Client: The target is a LIM zinc-binding domain-containing protein from Meloidogyne, possibly just one domain of it: MEPFGISYRPGEFQNPKCERCEQEITTGEKLVMDRKTIHKGCFKCAICDKILEHGSSGLDNGLAKYGPIWLCRQHLLLDPTTKEQMVAQKGFKQRGAKKK
The starting nanobody is: EVQLVESGGGLVQPGRSLTLSCAASGFTVSSYTMTWYRQAPGKQRELVAFIIGGSTDYADSVKGRFTISRDNAKNSIYLQMNSLRPEDTALYYCAAIPLNQPLDEDNADYWGQGTQVTVSS

A model of the two together, with the target as the first chain:
């Protein structure tokens, strides 16, 4: 049985989707950082999982192929090749890649 | 067996320089974030400097005065300390933190025994 005029379930309006983990963000967990909408818990260093704070991190645009990647001050200093190797080793997947 | 051995500490007058050395054996320094920490009497241990890959960074209190470096052929790191001040008096430690770990001292795989630096008239 379908609701009148709209095919939906109650509460089906879209919550924002976390740009880091691509899962729904529920009430109280939303953070906007560097113009990206993410879970508060996803604001962590992609390499070491350190919880990040304002001014002690950076969005690494060289890793944008994996989605938005934040790194702590320590790991921001790595060369691009090492960053990508370590991010890939953590299991991050390139976005927009076609399945082989 | 793994070891980190610091040396080069001593008593110096304010404004003078010292170079600390940390020689590693049993692991390769370039495979770690190599760090210098210091602990003054009655104070918490604090990060002084680190070298990760080809990059370095420093605590604000030592920027412009201290320089960390690495010599991969000698498997060693160094801390060049210029313009020393009495507040630099501390036991200085080198430590090795895995590249994939935060700089928290609890994440160090290896510690040296420390070398004392005393800056006094």
């Amino acid at each position: 049985m379908e609701p009148f005029g709209i095919s939906y379930r109650p509460g089906e309006f879209q919550n924002p989707k976390c740009e880091r983990c691509e899962q729904e963000i529920t009430t109280g967990e939303k953070l906007v950082m560097d113009r990206k909408t993410i879970h508060k818990g996803c604001f962590k260093c992609a390499i070491c999982d350190k919880i990040l704070e304002h001014g002690s991190s950076g969005l690494d645009n060289g890793l944008a192929k994996y989605g938005p990647i934040w790194l702590c001050r320590q790991h921001l200093l790595l060369d691009p090749t090492t960053k990508e190797q370590m991010v890939a080793q953590k299991g991050f997947k390139q976005r927009g890649a076609k399945k082989k | 067996e793994v070891q980190l051995v610091e040396s080069g500490g001593g008593l110096v007058q304010p404004g003078r320089s010292l170079t600390l050395s940390c020689a590693a054996s049993g692991f390769t320094v370039s495979s770690y974030t190599m760090t210098w920490y210091r602990q003054a009497p009655g104070k918490q241990r604090e990060l002084v400097a680190f070298i990760i890959g080809g990059s370095t960074d420093y605590a604000d209190s030592v920027k412009g005065r201290f320089t960390i470096s690495r010599d991969n052929a000698k498997n060693s790191i160094y801390l060049q300390m210029n313009s020393l001040r009495p507040e630099d008096t501390a036991l200085y430690y080198c430590a090795a933190i895995p590249l994939n770990q935060p700089l928290d001292e609890d994440n160090a795989d290896y510690w040296g025994q420390g070398t004392q630096v005393t800056v006094s008239s």

Consultant: Every structure and every shift in binding described here comes from computation, and none has been measured.

Client: Numbering sequentially along each chain, what does L103V in the binder's CDR3 do?

Consultant: Predicted binding is reduced. Leu103 rests its side chain against the target's Gln74 and also makes a backbone hydrogen bond to it. With valine, the model cannot place the binder reliably. Valine is shorter and branches closer to the backbone, so it may reach Gln74 less well or strain the loop. The starting design remains the template.

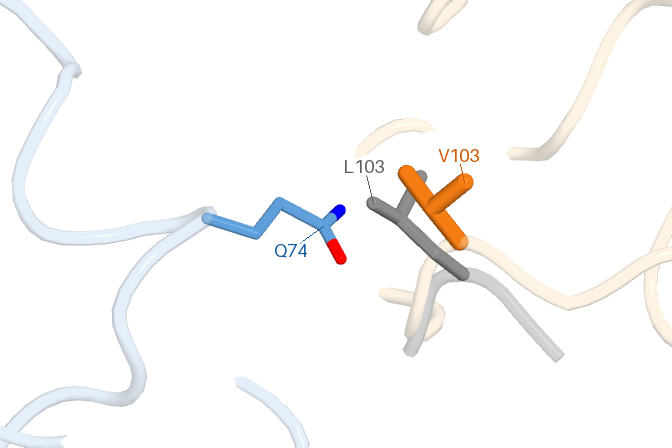
L103V beside target Gln74, with the old side chain gray, the new one orange and the target residue blue. The close-ups each come from a single predicted structure, whose polar contacts are dashed; the text counts only contacts that most of the models share.

Client: What about G54R/S55G/Q101M, across CDR2 and CDR3?

Consultant: This variant ranks higher and becomes the template. Arg54 brushes the target's Asp79, where glycine had no lasting contact. Gly55 only grazes target Leu77, giving up serine's packing and its hydrogen bond to that residue's backbone. Met101 keeps the backbone hydrogen bond to target Gln74, while the binder's Pro102 loses its packing against target Lys50. These contacts do not explain the gain, and no single change can take the credit.

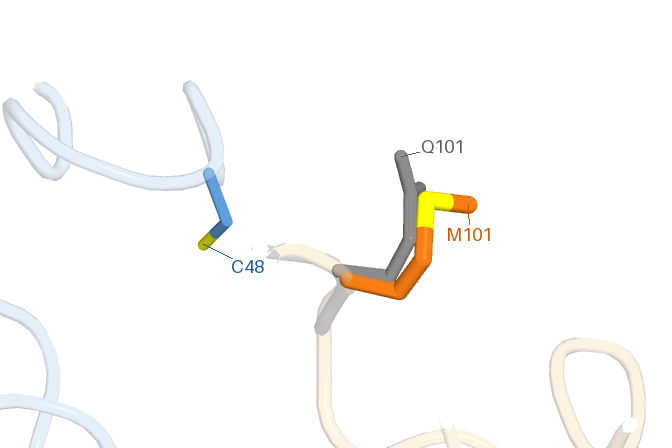
Q101M, shown with target Cys48.

Client: How does G55H fare?

Consultant: It is expected to be a much weaker binder, so Gly55 stays. The glycine sits at the edge of the target's Leu77, and with histidine no dependable complex emerges. There may be too little room for a ring, or this CDR2 turn may need a backbone shape that small residues adopt more easily.

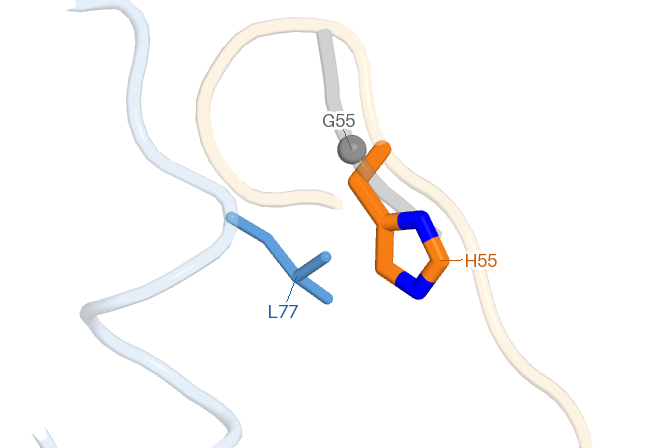
G55H next to target Leu77.

Client: And D57N, further along CDR2?

Consultant: Predicted binding is essentially unchanged, and the template keeps Asp57. The aspartate forms a salt bridge with the target's Arg73. Asparagine, similar in size but neutral, loses that bridge and has only a faint contact with target Leu77. The bridge seems to add little, perhaps because pairing the charges barely repays the cost of taking them from water.

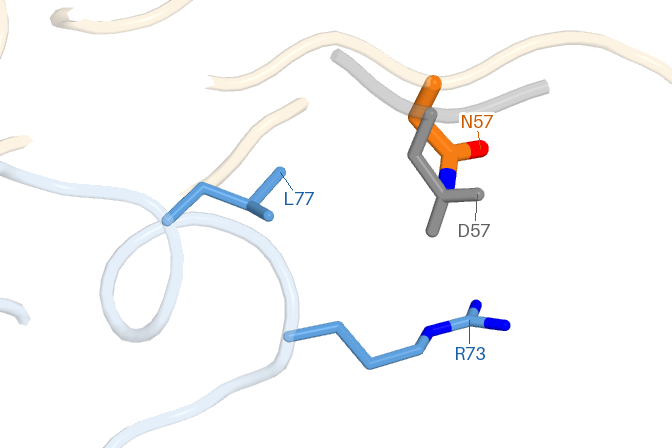
D57N with target Arg73 and Leu77.

Client: What happens with F50L/G55I/L99Q?

Consultant: The variant ranks far lower and is set aside. In the template, Phe50 lies against the target's Gln74 and Leu77, and Gly55 skims Leu77. Leu99 in CDR3 makes a backbone hydrogen bond to target His75 and nestles against Leu78 and Met86. The variant has no trustworthy placement. Losing an aromatic ring, crowding the turn and putting a polar amide against hydrophobic side chains could each hurt, but their effects cannot be separated here.

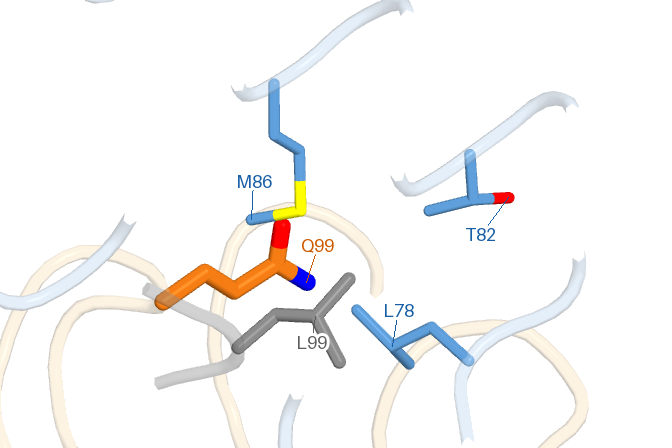
L99Q with target Leu78, Thr82 and Met86.

Client: What does R54K/D109G do?

Consultant: By the model, it is more likely to bind, and both changes enter the template. Arg54's light contact with the target's Asp79 disappears with lysine, and position 109 in CDR3 has no consistent target contact as either aspartate or glycine. The contacts therefore offer no explanation. An effect on loop shape or overall charge is possible, from either change or both.

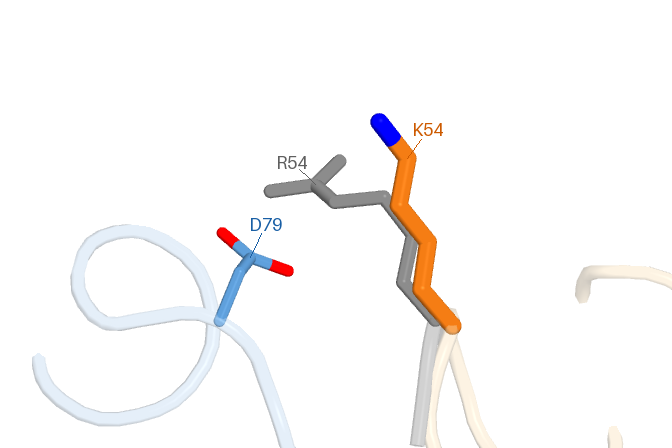
R54K, shown with target Asp79.

Client: How about T33L/G55L/N100L, with one change in each CDR?

Consultant: Predicted binding is greatly reduced, and the template stands. Thr33 hydrogen-bonds to the target's Gln74, Gly55 borders its Leu77, and Asn100 lightly meets its Ile47, Cys48, His75 and Met86. With the three leucines, the model settles on no clear arrangement. A large residue at position 55 is a reasonable suspect after G55H, which leaves the other two changes hard to judge.

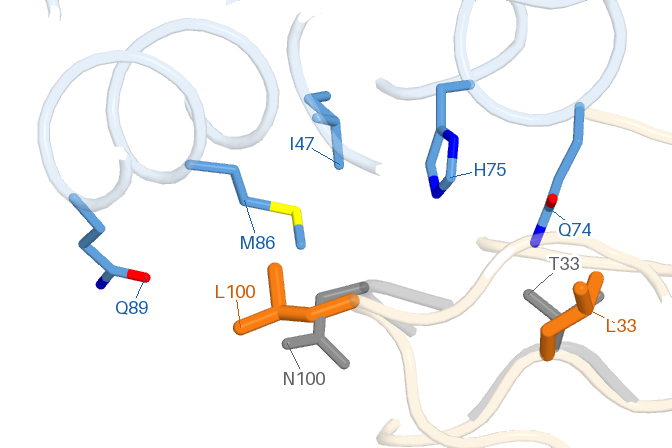
N100L and T33L, with the variant laid onto the template's pose, near target Ile47, Gln74, His75, Met86 and Gln89.

Client: Back in CDR3, what comes of L103P?

Consultant: It ranks lower, so Leu103 is kept. Proline sits against the target's Cys72 and Gln74, but the backbone hydrogen bonds to Gln74 from binder positions 103 and 101 are both lost. Proline has no backbone NH to donate and restricts the chain's shape, which may account for this. A new salt bridge between the binder's Asp104 and the target's Lys50 apparently does not compensate.

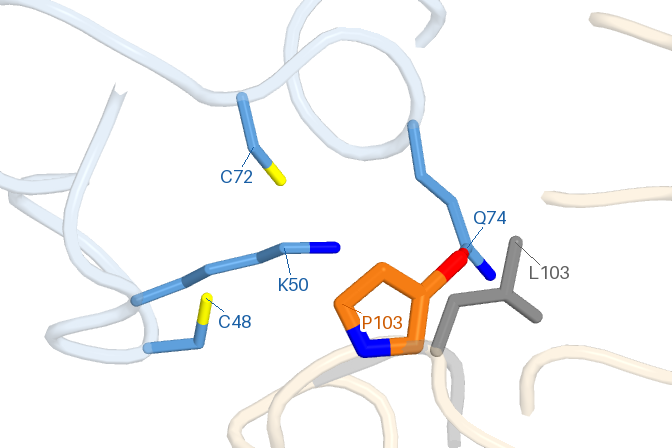
L103P with target Cys48, Lys50, Cys72 and Gln74.

Client: What about T33I alone, in CDR1?

Consultant: This is expected to be a stronger binder, and it becomes the template. Threonine's hydrogen bond to the target's Gln74 gives way to a glancing contact, and the binder's Met101 and Leu103 lose their backbone hydrogen bonds to Gln74 too. Meanwhile, the binder's Ile52 gains packing against target His75. Isoleucine keeps threonine's branching but is larger and nonpolar, so it may settle the neighbouring side chains into a fit worth more than those bonds.

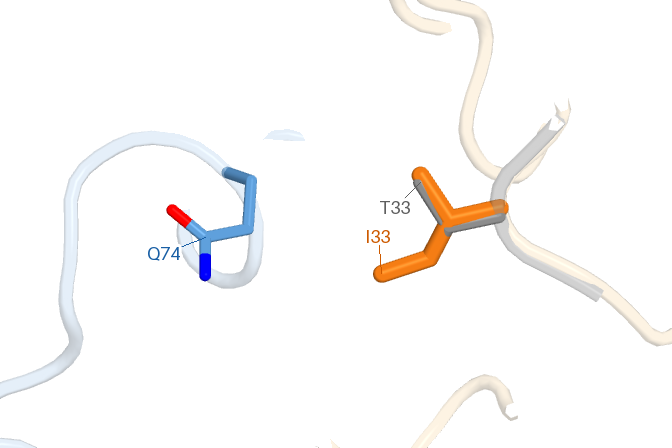
T33I beside target Gln74.

Client: And I52M, in CDR2?

Consultant: The model makes it far less likely to bind, and Ile52 stays. That isoleucine fits against the target's Gln74, His75, Leu77 and Leu78, in the middle of the site. Methionine yields no reliable complex. As it is also hydrophobic, the likely issue is shape: a longer, flexible chain may not fill the space as a compact, branched one does.

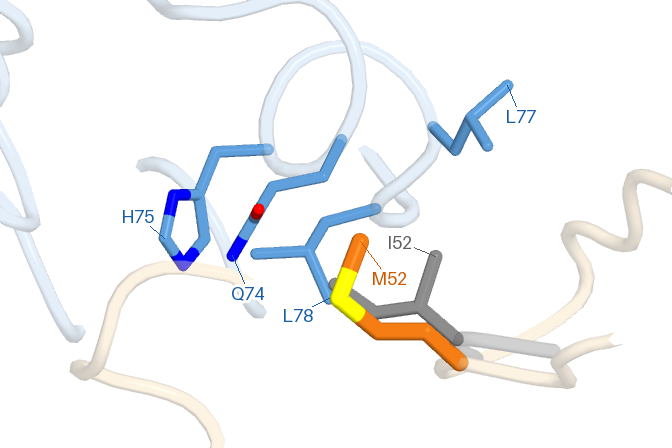
I52M among target Gln74, His75, Leu77 and Leu78.

Client: What does the combination I52M/L99F/L103I give?

Consultant: It ranks far below the template and is not kept. Besides altering the binder's Ile52, it replaces Leu99, which bonds through the backbone to target His75 and leans on Met86, and Leu103, which lies along target Gln74. The new contacts are too uncertain to read. I52M alone causes a large drop, so all this shows about the other changes is that they do not rescue it.

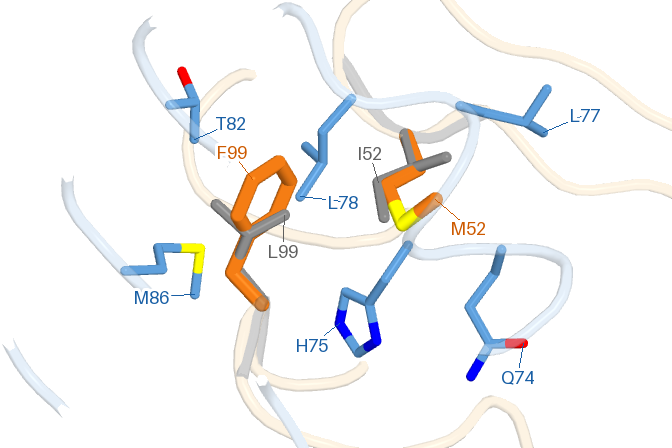
I52M and L99F, with the variant laid onto the template's pose, near target Gln74, His75, Leu77, Leu78, Thr82 and Met86.

Client: How does G55V come out?

Consultant: Predicted binding is sharply reduced, and glycine remains. Where Gly55 just reaches the target's Leu77, valine leaves the binder without a convincing position. Serine is accommodated in the starting design, whereas every variant with histidine, isoleucine, leucine or valine here falls far behind. That suggests a turn that accepts only very small residues.

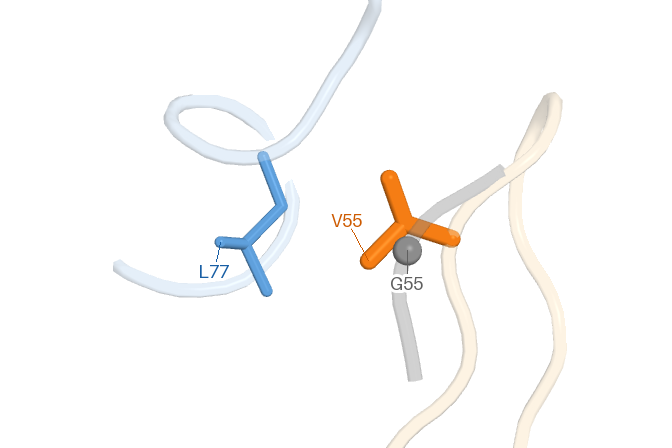
G55V next to target Leu77.

Client: What is the result of G53F/D57N/L103W?

Consultant: A much weaker binder is expected, so none of these changes is carried forward. The template's Gly53 grazes target Leu78, its Asp57 pairs with Arg73, and its Leu103 rests on Gln74. The model finds no secure docking for the variant. Since D57N alone makes little difference on an earlier template, the two large aromatic side chains are the likelier cause, though neither is tested separately.

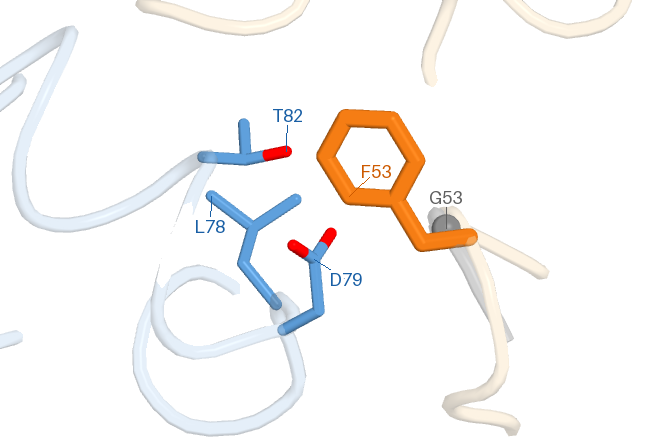
G53F, with the variant laid onto the template's pose, near target Leu78, Asp79 and Thr82.

Client: And F50S?

Consultant: It is less likely to bind, by the model, and the template keeps Phe50. The ring covers the target's Gln74 and Leu77, while serine makes no stable contact with the target. A small polar side chain probably leaves that surface uncovered and forfeits the benefit of burying part of Leu77.

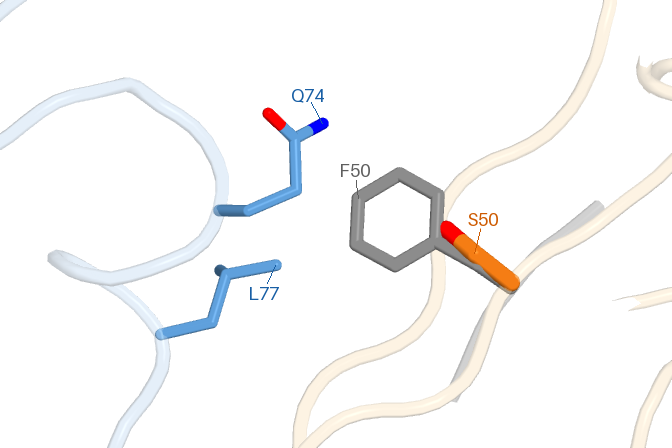
F50S with target Gln74 and Leu77.

Client: What about T56R/D57L/L99D?

Consultant: This variant ranks much lower, leaving the template as it is. Arg56 brushes the target's Leu77 just as threonine does. Leu57 trades the salt bridge for packing against target Arg73 and Leu77. Asp99 retains the backbone hydrogen bond to target His75 but loses the packing against Met86, and the binder's Ile52 no longer packs against His75. A charge beside a hydrophobic patch is a plausible cost, although L99D cannot be singled out.

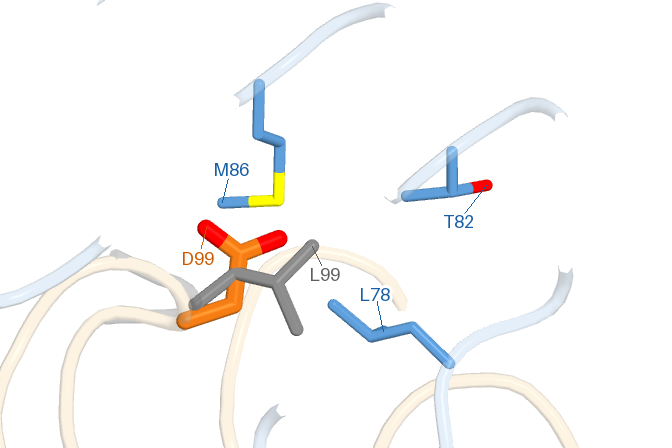
L99D with target Leu78, Thr82 and Met86.

Client: How does I33V compare?

Consultant: Predicted binding is reduced, so Ile33 stays. Both side chains touch the target's Gln74 only lightly. With valine, one carbon shorter, the binder's Met101 and Leu103 regain their backbone hydrogen bonds to Gln74, while its Ile52 loses the packing against target His75. This mirrors T33I and supports the inference that the packing matters more than those bonds.

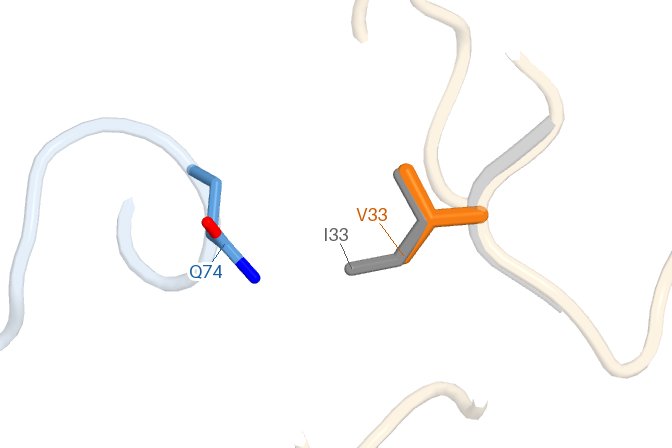
I33V beside target Gln74.

Client: Which design ranks highest overall?

Consultant: The one carrying T33I/G54K/S55G/Q101M/D109G. It ranks far higher than the start, and its predicted interface is moderately confident. Its sequence is: EVQLVESGGGLVQPGRSLTLSCAASGFTVSSYIMTWYRQAPGKQRELVAFIIGKGTDYADSVKGRFTISRDNAKNSIYLQMNSLRPEDTALYYCAAIPLNMPLDEDNAGYWGQGTQVTVSS

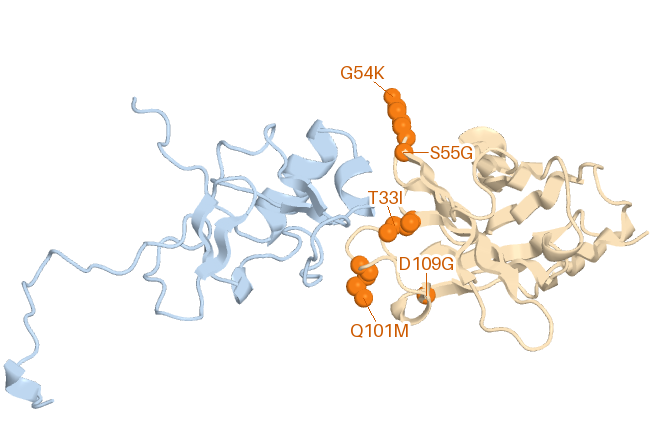
The whole final complex, with the target pale blue, the binder pale orange and the side chains that differ from the start as orange spheres.

Client: So what does this target want from a binder?

Consultant: The predictions favor closely fitted hydrophobic side chains around the target's Gln74, His75, Leu77 and Leu78. On the binder, that means an aromatic Phe50, a branched Ile52 and a leucine at 103, with Ile33 apparently helping Ile52 reach His75. Leu99 extends the interface to target Met86, and Pro102 to target Cys48 and Lys50, though neither is tested alone. Asp57 pairs with target Arg73, which also lies near the binder's like-charged Lys63, but neutral asparagine does about as well at 57.

The predictions argue against bulky or branched residues at binder position 55, methionine at 52, serine at 50, valine in place of isoleucine at 33, and valine or proline at 103. Less certainly, they disfavor a polar residue at 99 or a large one at 53. Overall, they favor preserving the central packing and a small residue in the CDR2 turn over adding hydrogen bonds or salt bridges.